Researcher: The target is a flavodoxin-like domain-containing protein from Blautia.

Target sequence: MNILVVYSSKTGFTERYADWIGERIPCTCVKAKEADEIDIEKYDVILYGGGFYGGQIQGIAWLKNRIPRLKGKRTAVFATGATPKDSPEVEKAFAQNLTEEERQAIPCFYLQSGLNYEQMDWKLRMMMKLFTKMMEKKKDKTEQEKMMAARLKTSFDVADKNNLEPLLHWIMEQ

Starting minibinder: NDAGISEETKQVVAERMDEVLAIVAEWDKVYKEKGYLSEEEFNEALSQMLEKVKGLNPEERNLFLRKALAYL

The predicted pose of the binder on its target:
């Protein structure tokens, strides 16, 4: 079984998860920038991974441009982000990136990761500061909001290899 | 799922998010011209964004915060 992992990573979290996949299963792992010359016909399983930025999965165009050629292959998407896994925004974000028909054929897996201020561009840092200021003023925080507000004061990292288990199970199911 | 959130609340939040992102786009022009934003410029941009969300009621604010986190 030939497995291709293509990814785009701005802050390193998606790359880390791609590396962790490669530790568990034999695969060819390449950055999307370097994947245009890859012959996808040689692979049985194709995984695309990117971080959520503004509701968009970074570099998802690589996969979407190739969907007509993925017929008969097992294909999945994984996405990294700071949002808790049980947030309704995760599924909404996947729905903004893939049509309903596409999602029926291409399962999507969320891999919670964190925030890395040093790797954020200025626009993301600005949105981050807006978020933290609004959270500081909010008086009626839930327990989840209190934990997130505390974490958002600095960079944080909650990436965990165990988050990969649903994706790895799907890969191995055949 | 947004069960229990009125369409009016969703519309207000969408409009405020668009306004906030428009402010970011305008300051991005400054950044592209200068190559950086000073601390004073960053704080001015943040102040403009905070004014757009200042009047949100608790339900609107909660939805806005959820969407802003997903933006990150």
């Amino acid at each position: 079984m030939n497995i291709l992992v293509v990814y785009s990573s701005k802050t390193g979290f998606t790359e880390r998860y791609a590396d962790w996949i490669g530790e568990r299963i034999p695969c060819t792992c390449v950055k999307a920038k370097e994947a245009d010359e890859i012959d996808i016909e040689k692979y049985d399983v194709i995984l695309y991974g990117g971080g959520f930025y503004g509701g968009q999965i970074q570099g998802i165009a690589w996969l979407k441009n190739r969907i007509p050629r993925l017929k008969g292959k097992r294909t999945a998407v994984f996405a990294t982000g700071a949002t808790p896994k049980d947030s309704p925004e995760v599924e909404k974000a996947f729905a903004q990136n893939l049509t309903e028909e596409e999602r029926q054929a291409i399962p999507c897996f969320y891999l919670q990761s964190g925030l890395n201020y040093e790797q954020m561009d200025w626009k993301l840092r600005m949105m981050m500061k807006l978020f933290t200021k609004m959270m500081e003023k909010k008086k009626d925080k839930t327990e989840q909001e209190k934990m997130m507000a505390a974490r958002l004061k600095t960079s944080f990292d909650v990436a965990d290899k165990n988050n990969l288990e649903p994706l790895l199970h799907w890969i191995m199911e055949q | 799922n947004d069960a229990g959130i009125s369409e009016e609340t969703k519309q207000v939040v969408a409009e405020r998010m668009d306004e906030v992102l428009a402010i970011v786009a305008e300051w991005d022009k400054v950044y592209k011209e200068k190559g950086y934003l000073s601390e004073e410029e960053f704080n001015e941009a943040l102040s403009q964004m905070l004014e757009k969300v200042k009047g949100l009621n608790p339900e609107e604010r909660n939805l806005f915060l959820r969407k802003a986190l997903a933006y990150l």

Modeller: The structures and effects described here are computed predictions, plausible but not confirmed by measurement.

Researcher: With the starting binder as the reference, what do M49V and L69E do?

Modeller: Predicted affinity stays about the same, so the reference stands. Val49 keeps the target's Leu130 but no longer reaches its Met126. Glu69 still touches target Phe131, loses Met148 and lies against the like-charged Glu89, with no evident net cost.

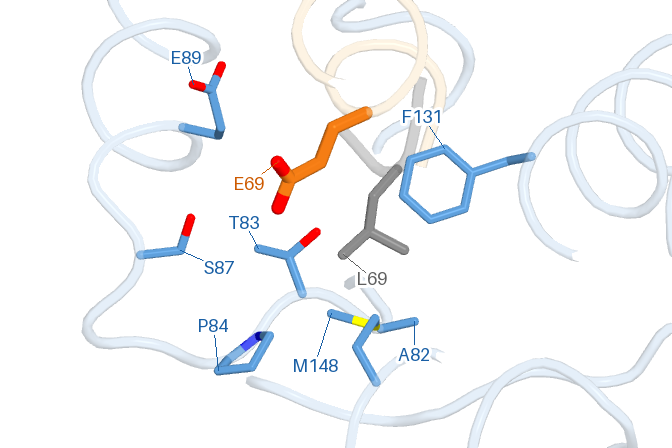
L69E, with the old side chain gray, the new one orange and target residues, including Glu89, Phe131 and Met148, blue. Throughout, dashed lines are the polar contacts of just the one model drawn; the description keeps to bonds found in a majority of the models.

Researcher: What about L65A with A70E?

Modeller: The modelled interaction gets weaker, and both are dropped. Leu65, on binder helix 3, rests on the target's Phe131, Met134 and Met135, while Ala70 touches target Glu89. This candidate cannot be placed reliably, so lost hydrophobic packing and charge repulsion are only inferences.

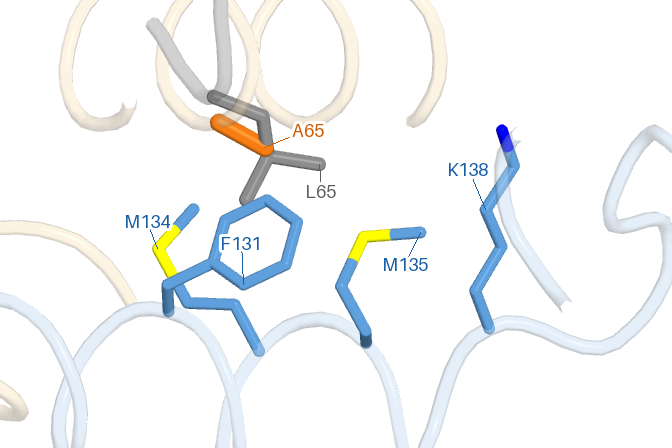
L65A beside target Phe131, Met134 and Met135.

Researcher: And D28L with L50T?

Modeller: Predicted affinity decreases sharply. In the reference, Asp28 on helix 1 forms a hydrogen bond to target Trp122 and a salt bridge to Lys123, while Leu50 on helix 2 contacts target Leu130 and Lys133. No dependable structure emerges, but leucine cannot make those polar bonds, and threonine offers less hydrophobic surface.

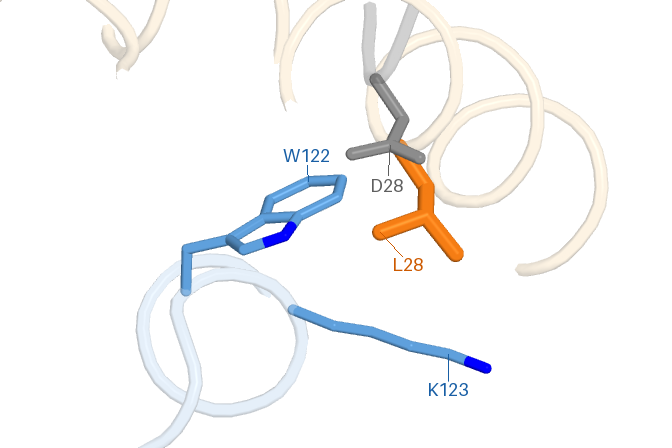
D28L with target Trp122 and Lys123.

Researcher: How do L46A and R66G fare?

Modeller: They give a poorer predicted binder, whose position on the target is uncertain. Leu46 normally lies against target Lys129, Leu130 and Lys133, and Arg66 touches target Pro88 and pairs with Glu89. Truncation presumably sacrifices these contacts, and glycine may also loosen helix 3.

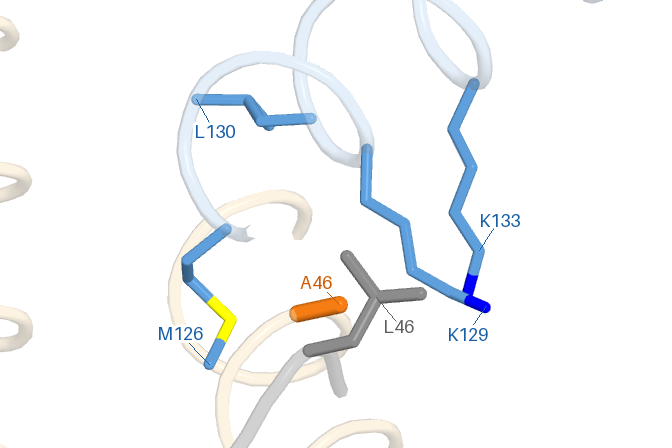
L46A near target Lys129, Leu130 and Lys133.

Researcher: What happens with Y31I and F42Y?

Modeller: The modelled interaction is essentially unchanged, and neither is kept. Ile31 touches target Trp122, as tyrosine does. Binder position 42 retains target Met126 but gives up Lys129.

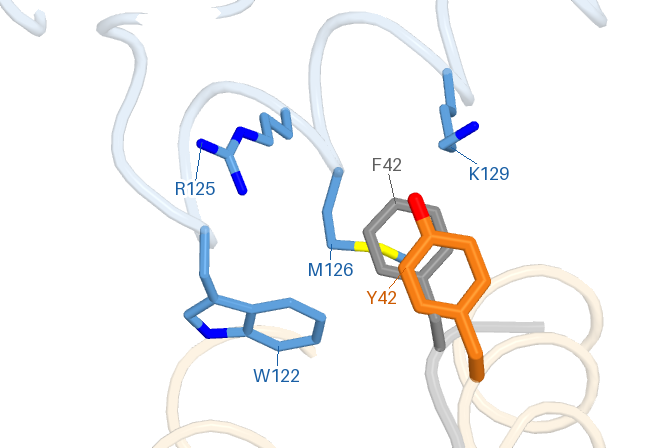
F42Y among target Trp122, Met126 and Lys129.

Researcher: And V53T with A70M?

Modeller: Predicted affinity holds roughly level, leaving the start as the reference. Thr53 preserves valine's contact with target Met134. Met70 reaches beyond target Glu89 to Phe52 and Thr83, and forms a backbone hydrogen bond with Gly54. Meanwhile, binder Leu46 and Arg61 lose target Lys133 and Lys138 respectively, so gains and losses may cancel.

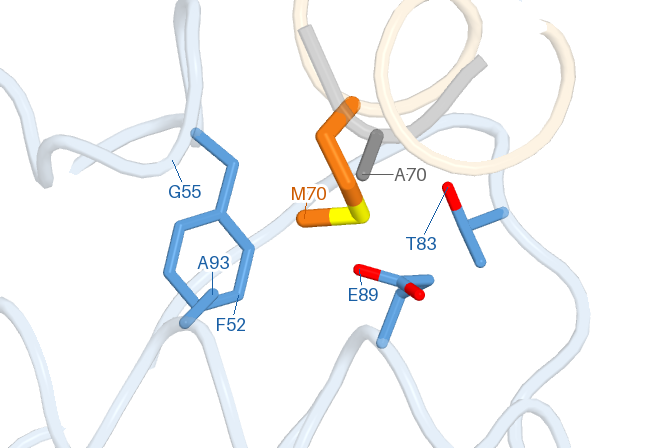
A70M near target Phe52, Thr83 and Glu89.

Researcher: What if V20L accompanies L65A?

Modeller: Predicted affinity decreases, with no trustworthy bound arrangement. Val20 sits against target Met127 and Leu130, where leucine might crowd. Both candidates containing L65A do worse, which suggests that the target's Phe131, Met134 and Met135 need a larger partner than alanine, though neither isolates that substitution.

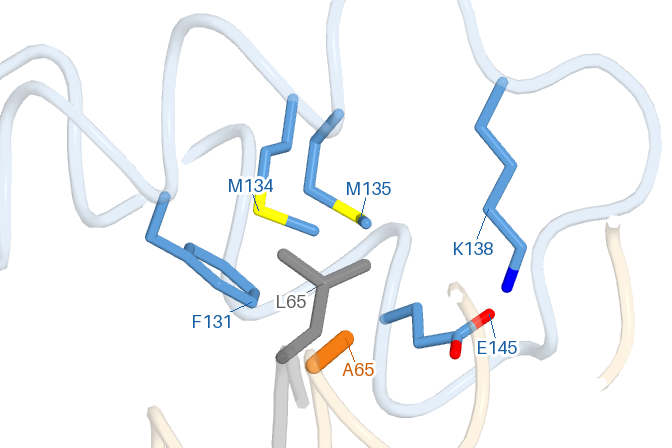
L65A facing target Phe131, Met134, Met135 and Lys138.

Researcher: How about A45F and R66N?

Modeller: This candidate is a poorer predicted binder, and its geometry is unresolved. Ala45 already touches target Met126, so phenylalanine may not fit. Neutral Asn66 cannot reproduce arginine's salt bridge to target Glu89. Either could be responsible.

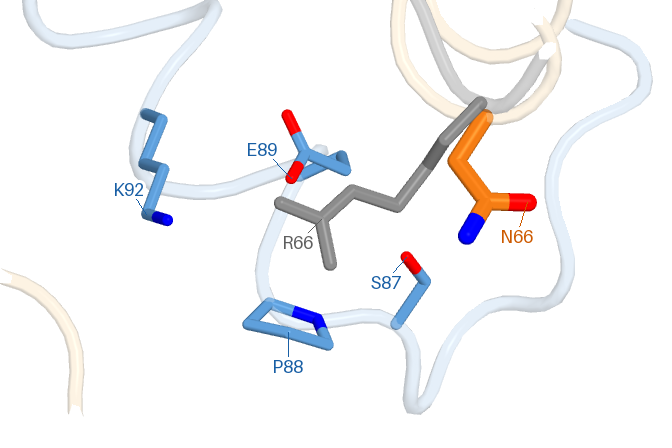
R66N beside target Pro88, Glu89 and Lys92.

Researcher: What do N62D and L72F do?

Modeller: The modelled interaction gets stronger, and this becomes the reference. Asp62 turns a hydrogen bond with target Lys138 into a salt bridge, despite the target's Glu145 nearby. At the binder's C-terminus, Phe72 keeps leucine's contacts with target Met127 and Met128, adds Leu115, Met120 and Leu124, and bonds backbone to backbone with Ala82. Charge pairing and fuller hydrophobic packing could each contribute.

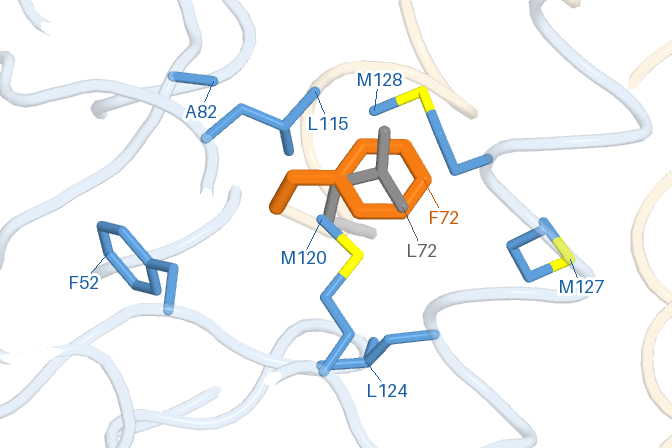
L72F among target Leu115, Met120, Leu124, Met127 and Met128.

Researcher: From there, what about F42W and L65G?

Modeller: The result is a far poorer predicted binder, with no reliable placement, and is set aside. Glycine removes the side chain covering target Phe131, Met134 and Met135, and tends to destabilize helices. Trp42 might also be too bulky beside target Met126.

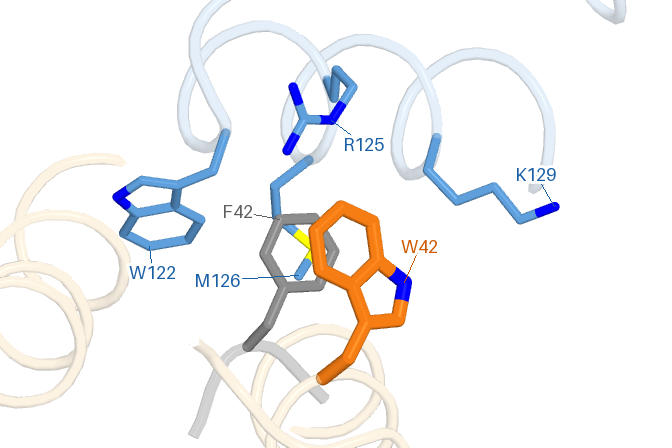
F42W near target Trp122, Arg125, Met126 and Lys129.

Researcher: And M49A with F72V?

Modeller: Predicted affinity increases, and both are carried forward. Ala49 keeps target Met126 and Leu130 but loses Met127. Val72 holds target Leu115, Leu124 and Met128, while losing Met120, Met127 and the bond to Ala82. These contacts do not explain the gain.

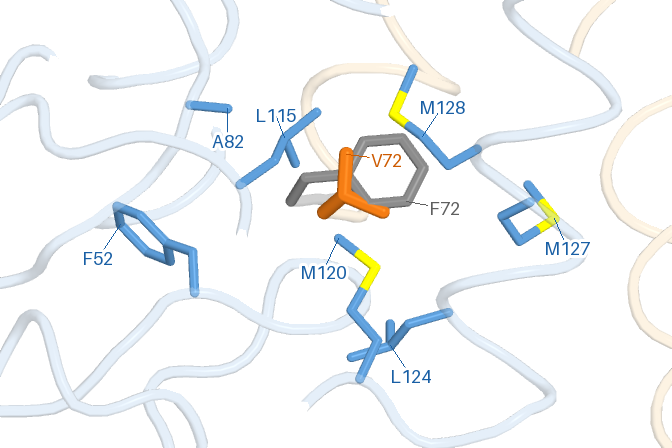
F72V with target Leu115, Leu124 and Met128.

Researcher: What does W27F do alone?

Modeller: It makes little difference to predicted affinity, so Trp27 stays. Either ring lies against target Trp122, suggesting that the smaller aromatic suffices here on helix 1.

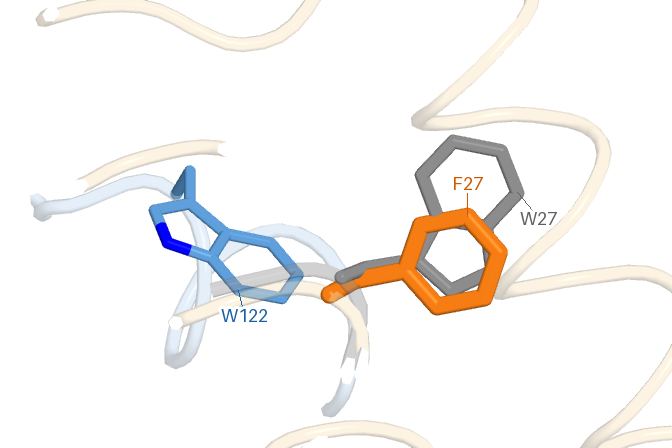
W27F beside target Trp122.

Researcher: How do V24I and F42Y compare with the reference?

Modeller: They make a better predicted binder, which takes over as the reference. Ile24 keeps target Trp122 and Lys123 and extends to Met126. Tyr42 retains target Trp122 and Met126 but leaves Arg125 and Lys129. Since F42Y brings no gain alongside Y31I, isoleucine's added reach is a plausible cause, but it is not isolated.

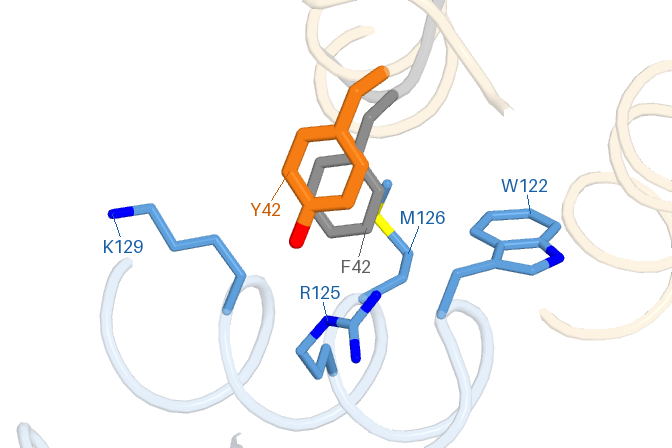
F42Y with target Trp122, Arg125, Met126 and Lys129.

Researcher: What about A70M by itself?

Modeller: Predicted affinity increases, and Met70 joins the reference. Where alanine touches only target Glu89, methionine also meets Phe52, Gly54 and Thr83. The backbone bond to target Gly54 passes from binder Tyr71 to Met70, and Val72 gains one to target Ala82. The long, flexible side chain probably fills space that alanine leaves open. Its level result earlier may reflect V53T or the other differences in that binder.

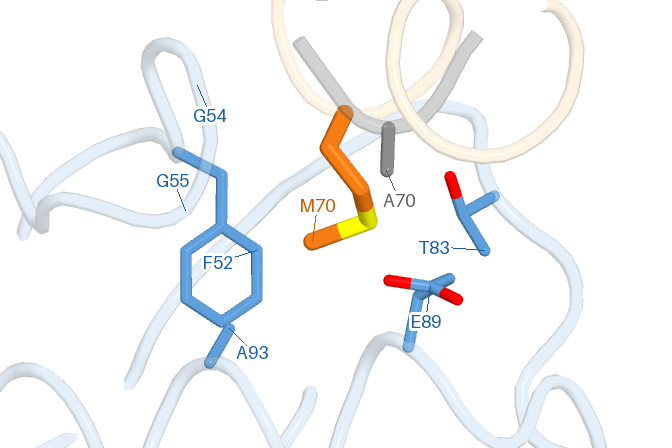
A70M among target Phe52, Gly54, Thr83 and Glu89.

Researcher: And R66N with Y71M?

Modeller: The modelled interaction gets much weaker, so neither is kept. Asn66 still touches target Glu89 but loses that salt bridge and the contact with Pro88, and binder Lys67 loses its bridge to Glu89 too. Met71 keeps target Gly54 and Met127 but not Tyr53. Lost charge pairing would fit the other Arg66 substitutions, although the missing aromatic contact may also matter.

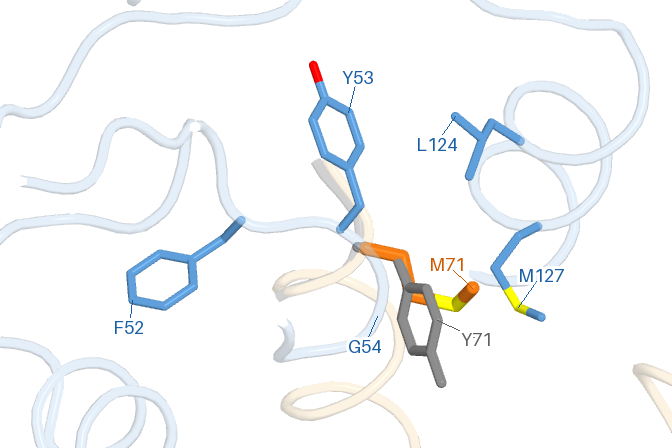
Y71M near target Tyr53, Gly54 and Met127.

Researcher: Which design is best overall?

Modeller: The one carrying V24I, F42Y, M49A, N62D, A70M and L72V, a far better predicted binder than the start.

Its sequence: NDAGISEETKQVVAERMDEVLAIIAEWDKVYKEKGYLSEEEYNEALSQALEKVKGLNPEERDLFLRKALMYV

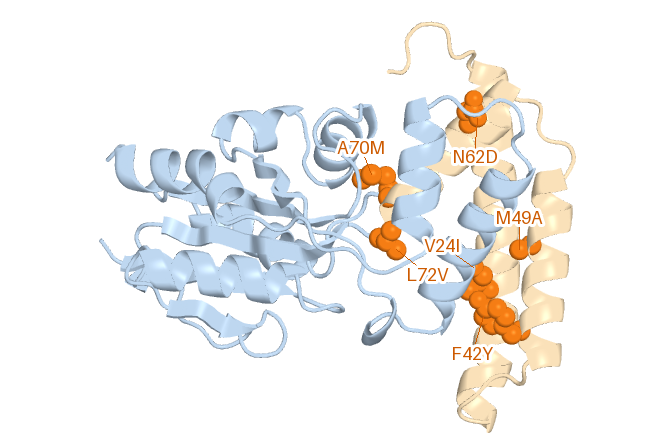
The final complex, with the target pale blue, the binder pale orange and side chains that differ from the start as orange spheres.

Researcher: What does this target want from a binder?

Modeller: The predictions favor hydrophobic cover along the target helix from Trp122 to Met135, supplied by binder Ile24, Leu46, Leu50 and Leu65, with aromatic rings at 27 and 42. They favor methionine at 70, reaching target Phe52 and Thr83, and keeping Tyr71 against target Tyr53. Bulk is not needed everywhere, since alanine at 49 and valine at 72 do well together.

Around that core they favor complementary charges: binder Asp28 for target Lys123, Asp62 for Lys138, and Arg66 and Lys67 for Glu89. They disfavor shrinking binder Leu46, Leu50 or Leu65, removing the charge at 28 or 66, and introducing Trp42, Phe45 or Glu70, though these cautions all come from paired substitutions, so individual blame remains uncertain.